The starting design is a 67-residue, three-helix minibinder that lies against a mostly helical face of its target, a helix-turn-helix domain protein from Collimonas.

Target sequence: MRKSDNYASAWDPIANAAEQAGNLHTRSELLEKIGEIVQQSGWTDADAANHCGVSQARMDDLLCGRVAHFSLDALVNIATALGLHVHVELAPA

Starting binder: SLREDLDKFDKLLDVLRDILEEGRKNGESPSDVEDKADDAFDDNADIPEDIEDIIDDLRRRFRSAFA

Folding the sequences together gives this model.
Amino acid sequence: MRKSDNYASAWDPIANAAEQAGNLHTRSELLEKIGEIVQQSGWTDADAANHCGVSQARMDDLLCGRVAHFSLDALVNIATALGLHVHVELAPA
Amino acid sequence: SLREDLDKFDKLLDVLRDILEEGRKNGESPSDVEDKADDAFDDNADIPEDIEDIIDDLRRRFRSAFA
Repeated sequence: MRKSDNYASAWDPIANAAEQAGNLHTRSELLEKIGEIVQQSGWTDADAANHCGVSQARMDDLLCGRVAHFSLDALVNIATALGLHVHVELAPA
Repeated sequence: SLREDLDKFDKLLDVLRDILEEGRKNGESPSDVEDKADDAFDDNADIPEDIEDIIDDLRRRFRSAFA
């Protein structure tokens, strides 16, 4: 259990933070694109919430860009409710 | 924007990696490495709320490695 190398132990939190940032980046892009679609729809907030399959409070979070309140699963489900398919491509950062 | 802030965060991670590599290479004291890391964190203190929790956790765990 003893961590005998300060430098090796410090690499773990860096790697973990990089993973969290990568996840956050993907969620942010998806949230942004969904928000653009909703904003361009002409829907009221209530209609948008209904179409997305979420509460109005949840819709407010989405339109304000509160990415921390959304998992990747939730964003895919919202896109599906809007009649969209999420396609992914991997590219170097 | 969040994308710009994530780019800044990625650069912070690069700086921290460089600090660790140089510290090991030069046999720097834990105190000196921690001071350099604190300067790097301080230089990036303006990153918004959504990333702040990740940064705070990273800073806490980084310090713990050198305590």

The binder's first and third helices supply most of the interface. Its L13, L16, L20, L58 and F62 cover a nonpolar strip around target A10, I14 and A17. At one end, several binder residues gather around target Y7 and W11, and at the other, binder L2 meets target S28 and V67. All structures and binding effects here are computed predictions, not experimental measurements.

## Trial 1: G23A, R24E, D50E

Does predicted binding go down with G23A, R24E and D50E? No, it goes up, and this variant becomes the current lead.

Binder A23 rests against target Y7, where glycine made a backbone hydrogen bond. E24 keeps arginine's contact with that tyrosine and also reaches target W11, whose ring NH can donate a hydrogen bond to a carboxylate. E50 only grazes target V67, which aspartate lay against. The new hydrogen bond to W11 may help, but no mutation can be credited alone.

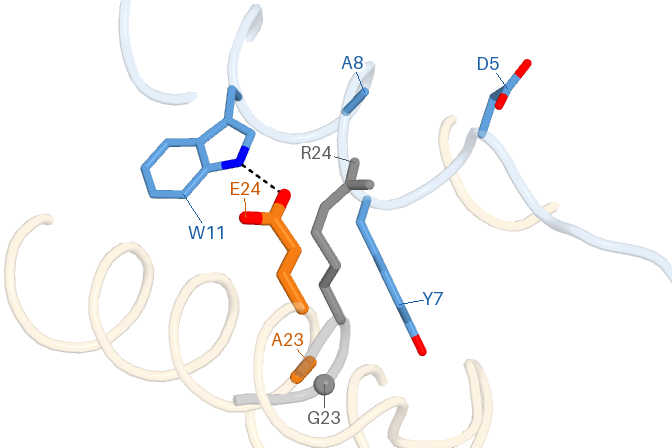
R24E and G23A near target Y7 and W11, with old side chains in gray, new ones in orange and target residues in blue. Only one of the repeated predictions is pictured each time, with dashes for its possible hydrogen bonds; only those that persist from model to model count as bonds in the text.

## Trial 2: E24R, I47L, A65S

Do E24R, I47L and A65S enhance affinity, reduce it or leave it alone? They are predicted to be about neutral, so the lead stays.

Back as arginine, binder residue 24 loses its hold on target Y7 and W11. Loop position 47 makes no lasting contact either way, and S65 sits on target S9 and A10 as alanine did. The hydrogen bond to W11 thus seems dispensable, at least in this combination.

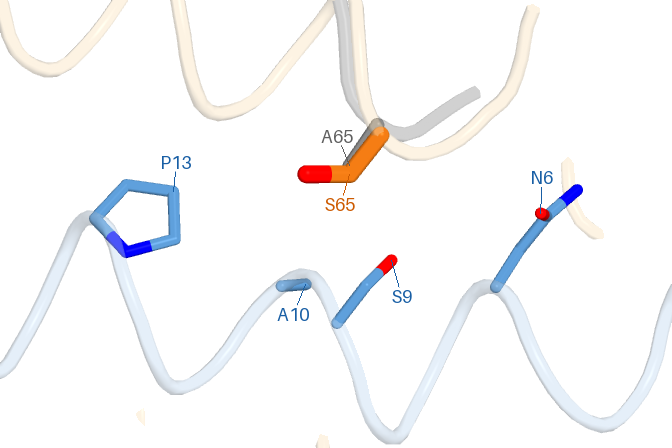
A65S beside target S9 and A10.

## Trial 3: F62R

Does F62R make this a weaker binder? Yes, it is predicted to be weaker, and F62 stays.

The binder's phenylalanine covers target A10 and I14, while arginine only brushes target P13. Nearby, binder A65 comes away from target S9 and A10. A flexible, charged side chain is probably a poor substitute for a ring on this greasy patch.

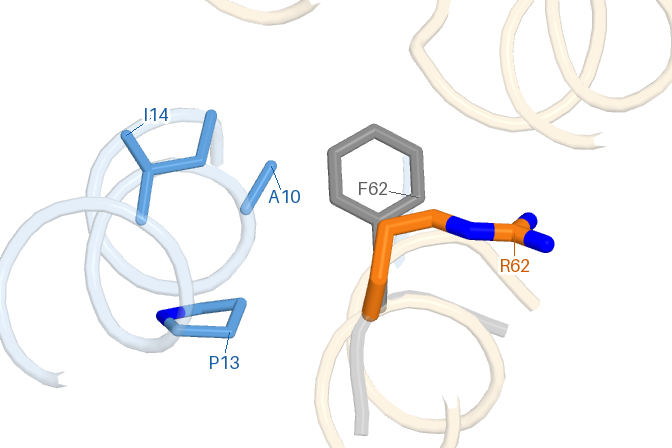
F62R near target A10, P13 and I14.

## Trial 4: F9D, R17F, R61Q

Is it true that F9D, R17F and R61Q leave the design binding less well than the current lead? True, far less well in the prediction, and they are dropped.

In the lead, F9 lies on target A17 and A21, R17 on target W11 and I14, and R61 on target P13. The variant cannot be placed reliably, so its contacts are unknown. Putting aspartate's charge against alanines is a plausible, unproven cause.

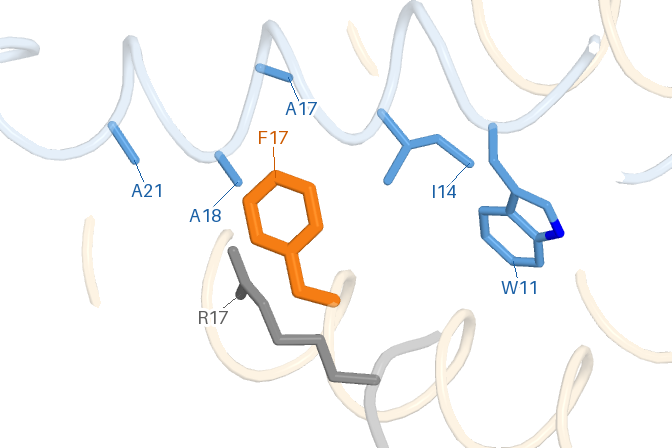
R17F with target W11 and I14.

## Trial 5: A65S

Does A65S alone give better affinity than the current lead has? No, computed affinity is about equal, and alanine stays.

Both side chains fit against target S9 and A10. The site appears to have room for a hydroxyl without rewarding it.

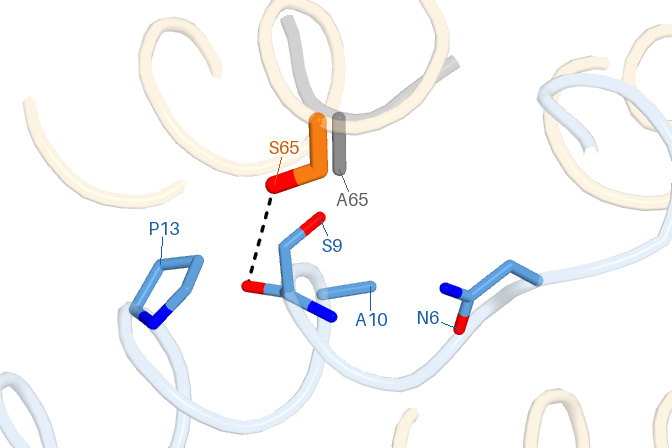
A65S among target N6, S9, A10 and P13.

## Trial 6: R3L, K8R, F66L

Does binding drop after R3L, K8R and F66L? No, it is predicted to stay about level, and the lead is unchanged.

Binder residue 3 trades a salt bridge with target E32 for packing against target H25, S28 and E29, while binder D10 loses its hydrogen bond to H25. L66 keeps target Y7 but lets go of N6 and A10. Binder position 8 has no steady partner before or after. Gains and losses may cancel.

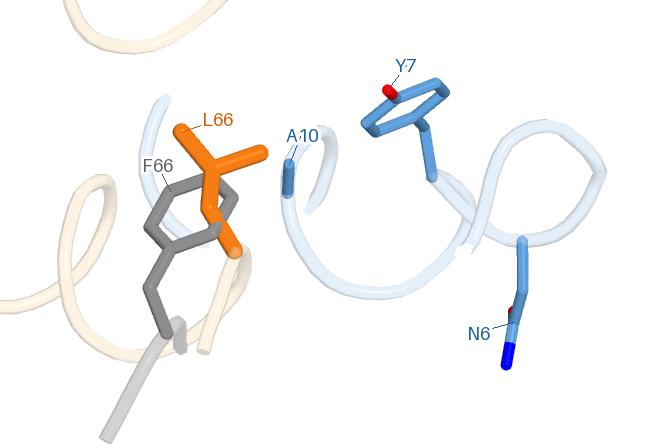
F66L near target N6, Y7 and A10.

## Trial 7: L2F

Is L2F affinity-enhancing, affinity-reducing or neutral? It is predicted to enhance affinity, and it joins the current lead.

Phenylalanine touches target S28 and V67, just as leucine did, but its broad ring probably covers them more fully. The neighbors adjust too: binder E50 gains target A68, and binder I54 takes over from I51 against target L24.

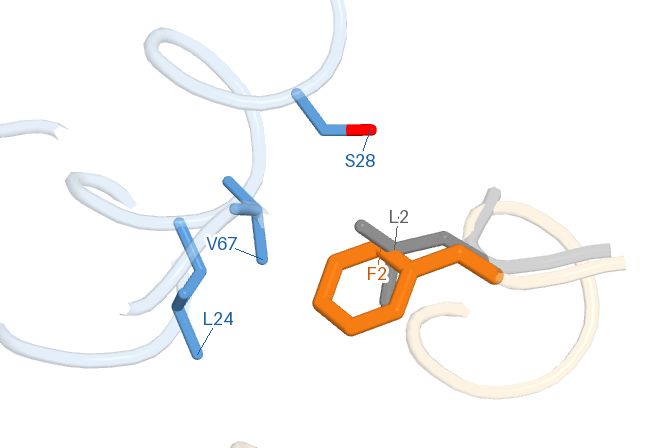
L2F beside target L24, S28 and V67.

## Trial 8: F2V, I51T, L58M

Do F2V, I51T and L58M weaken the binder? Yes, modelled binding is weaker, and none is kept.

Valine still reaches target V67 but falls short of S28. Binder T51 skims target L24 as isoleucine did, and M58 retains leucine's partners, target P13, I14 and A17. A preference for bulk at binder position 2 would fit valine, leucine and phenylalanine alike, though the other mutations may contribute.

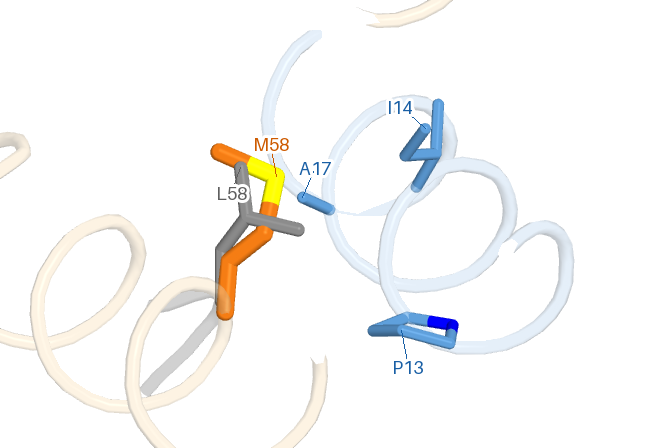
L58M against target P13, I14 and A17.

## Trial 9: R3K, L13Y, E21F

True or false: with R3K, L13Y and E21F, binding falls short of the current lead's? True, by a large predicted margin, so the lead stands.

Binder K3 keeps its charge but loses the salt bridge to target E32. Y13 shifts from target A17 toward I14, which binder R17 no longer touches, and F21 hardly reaches target W11, glutamate's former partner. Tyrosine may be too bulky here, though its effect is not isolated.

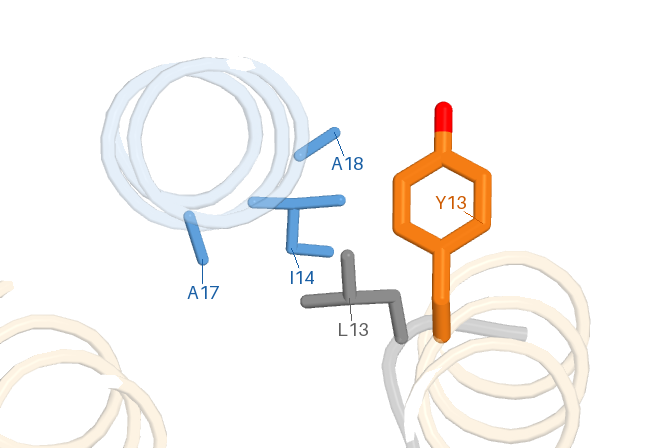
L13Y near target I14, A17 and A18.

## Trial 10: E28D

Does E28D improve on the current lead's affinity? No, the prediction is about the same, and E28 remains.

This binder loop residue hydrogen-bonds to target Y7 through the backbone in both versions, which likely explains why a shorter side chain matters little.

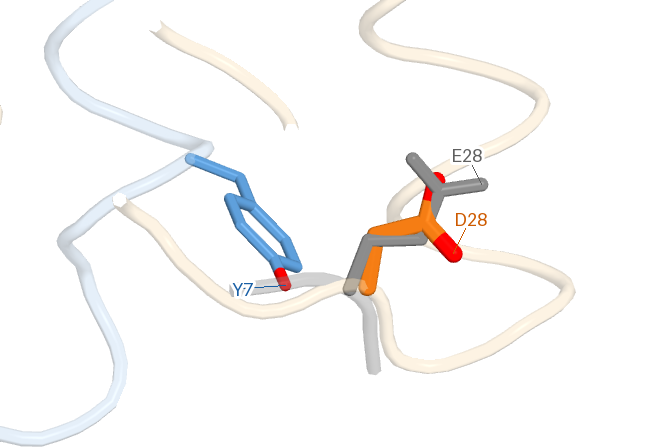
E28D beside target Y7.

## Trial 11: L13V, P30D, A65Y

Does binding go down with L13V, P30D and A65Y? Yes, it is predicted to fall sharply, and the variant is set aside.

Where leucine sat against target A17 and A18, valine scarcely reaches them, and binder R17 again loses target I14. D30, like proline, stays at the fringe near target Y7. Y65 adds target N6 and Y7 to alanine's contacts, so touching more does not guarantee a gain. Together with trial 9, this hints that binder position 13 suits leucine's size, although both trials carry other mutations.

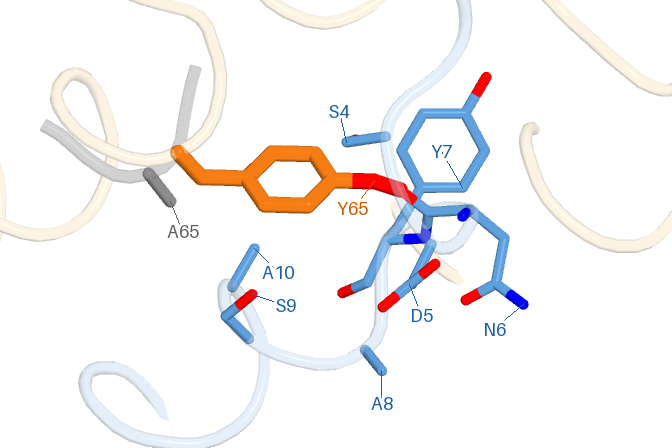
A65Y alongside target N6, Y7, S9 and A10.

## Trial 12: D10S

Does D10S count as enhancing, reducing or neutral? It reduces predicted affinity, so D10 is retained.

The binder's aspartate both leans on target H25 and hydrogen-bonds to it, whereas serine makes no stable contact. Serine is probably too short to replace the carboxylate. Trial 6 lost the same bond at no net cost, perhaps because L3 supplied new packing on that histidine.

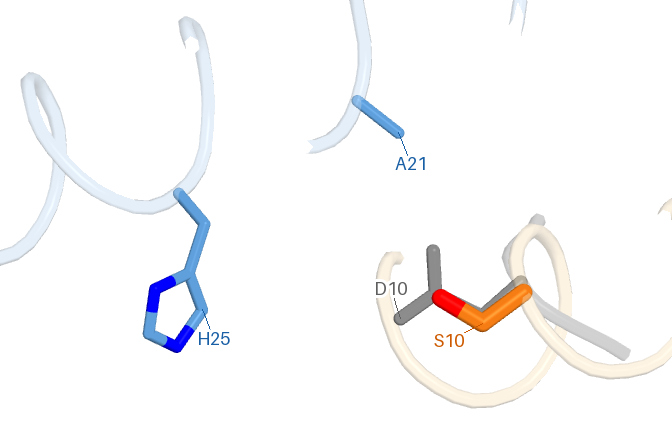
D10S near target A21 and H25.

## Trial 13: R3N

Is the binder weaker with R3N? No, computed binding is essentially unchanged, and the lead keeps R3.

Asparagine gives up the salt bridge to target E32 and hydrogen-bonds to target S28. Meanwhile, binder E50 gains a salt bridge with target R27 and contact with L24, which may compensate.

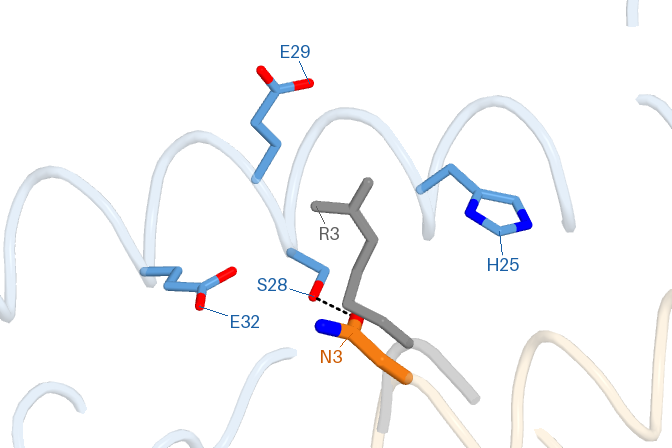
R3N near target S28 and E32.

## Trial 14: F9W, R17S, E21K

Is it true that F9W, R17S and E21K put binding below the current lead's? True, it is predicted to be far poorer, and they are discarded.

Binder W9 still covers target A17 and A21, and K21 still meets target W11. S17 keeps W11 but loses target I14, as does binder L58. Arginine's long stem offers nonpolar surface that serine lacks, so reduced cover on I14 is one possible cause.

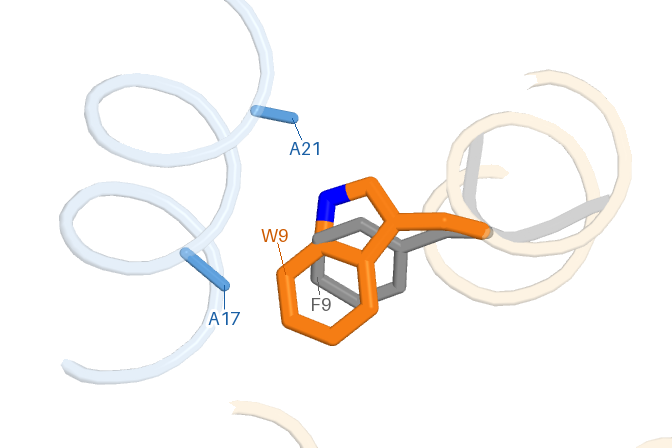
F9W against target A17 and A21.

## Trial 15: E34I, D43A, F66L

Do E34I, D43A and F66L give better affinity than the current lead has? Yes, predicted affinity is better, and all three are carried forward.

Binder positions 34 and 43, on the second helix, make no persistent target contact before or after. L66 touches target Y7 and A10, as the lead's phenylalanine did. The contacts do not explain the gain, and F66L was also part of the level result in trial 6.

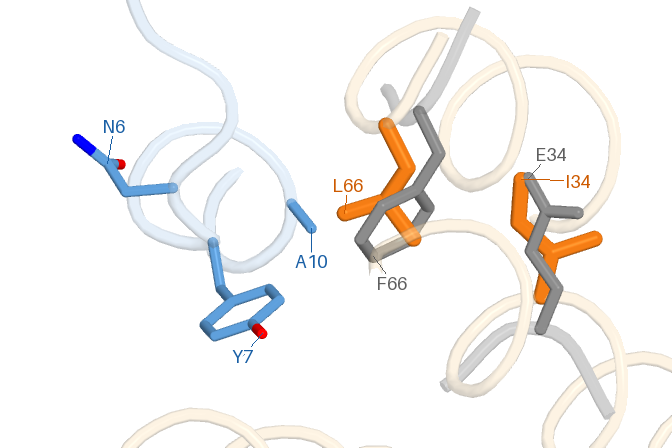
F66L and E34I, with target N6, Y7 and A10.

## Trial 16: R3L, E4R, E21R

Does binding decline after R3L, E4R and E21R? Yes, it declines in the prediction, and the lead holds.

Binder L3 again swaps the salt bridge with target E32 for contact with H25, S28 and E29, and binder D10 again loses its hydrogen bond. Position 4 stays off the interface, while R21 keeps target W11. Since trial 6 tolerated R3L, the two charge reversals may matter, but the backgrounds differ.

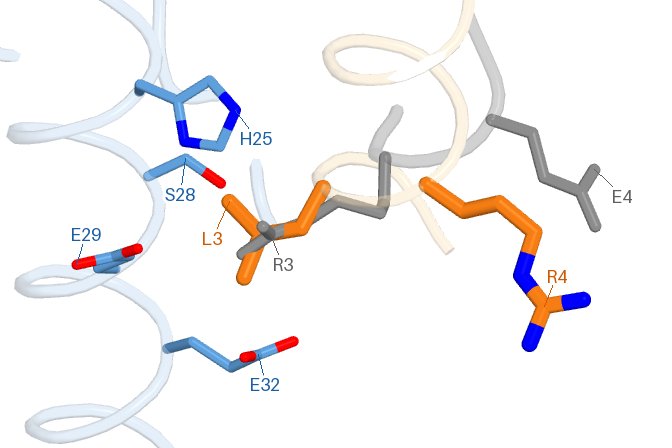
R3L and E4R, with target H25, S28, E29 and E32.

## Trial 17: A23G

Is A23G enhancing, reducing or neutral for affinity? It is predicted to be roughly neutral, and A23 stays.

Glycine restores the backbone hydrogen bond to target Y7 in place of alanine's packing. Either arrangement seems to serve, suggesting that G23A was not the main source of the gain in trial 1.

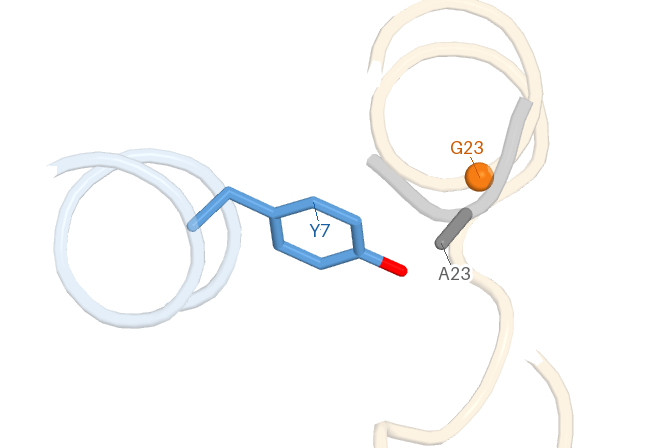
A23G beside target Y7.

## Trial 18: A23G, E28D, P30G

Do A23G, E28D and P30G make a weaker binder? No, modelled binding hardly changes, and the lead is kept.

Binder G23 again replaces packing with a backbone hydrogen bond to target Y7, and D28 preserves its own. Position 30 has no steady contact as proline or glycine. Binder L66 slips off the tyrosine without evident net cost.

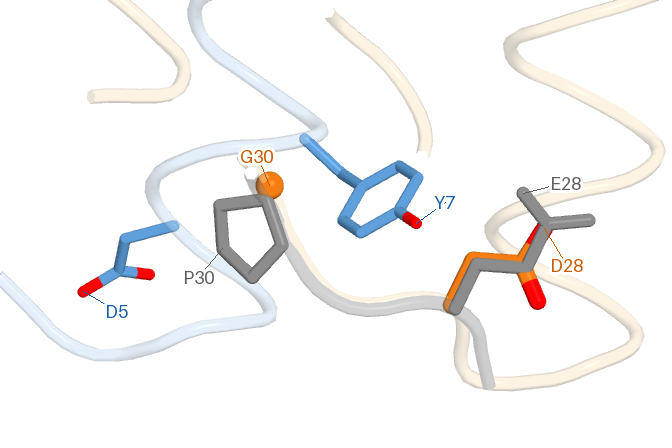
E28D and P30G near target D5 and Y7.

## What this target wants

The best design overall comes from trial 15. It carries L2F, G23A, R24E, E34I, D43A, D50E and F66L, and is predicted to bind far better than the start, with a confidently modelled interface.

Final binder: SFREDLDKFDKLLDVLRDILEEAEKNGESPSDVIDKADDAFDANADIPEEIEDIIDDLRRRFRSALA

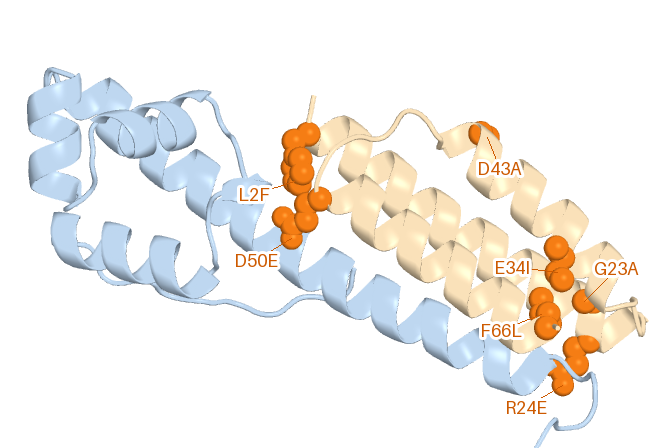
The final complex, with the target in pale blue, the binder in pale orange and side chains that differ from the start as orange spheres.

The predictions favor close nonpolar cover of target A10, P13, I14, A17 and A21, supplied by binder F9, L13, L16, L20, I54, L58 and F62, along with the long side chain of R17. Single mutations give the clearest preferences: phenylalanine over arginine at binder position 62, phenylalanine over leucine at 2 against target S28 and V67, and aspartate over serine at 10 to pair with target H25.

The edges look more forgiving. Around target Y7, the binder can have alanine or glycine at 23 and either acidic residue at 28. Alanine or serine serves at binder position 65, and arginine or asparagine at 3.

The predictions argue against putting charge on the nonpolar strip or trimming D10 to serine. Less certainly, because these mutations came in groups, they also disfavor replacing binder F9, resizing L13, shrinking F2 or R17, and replacing E21.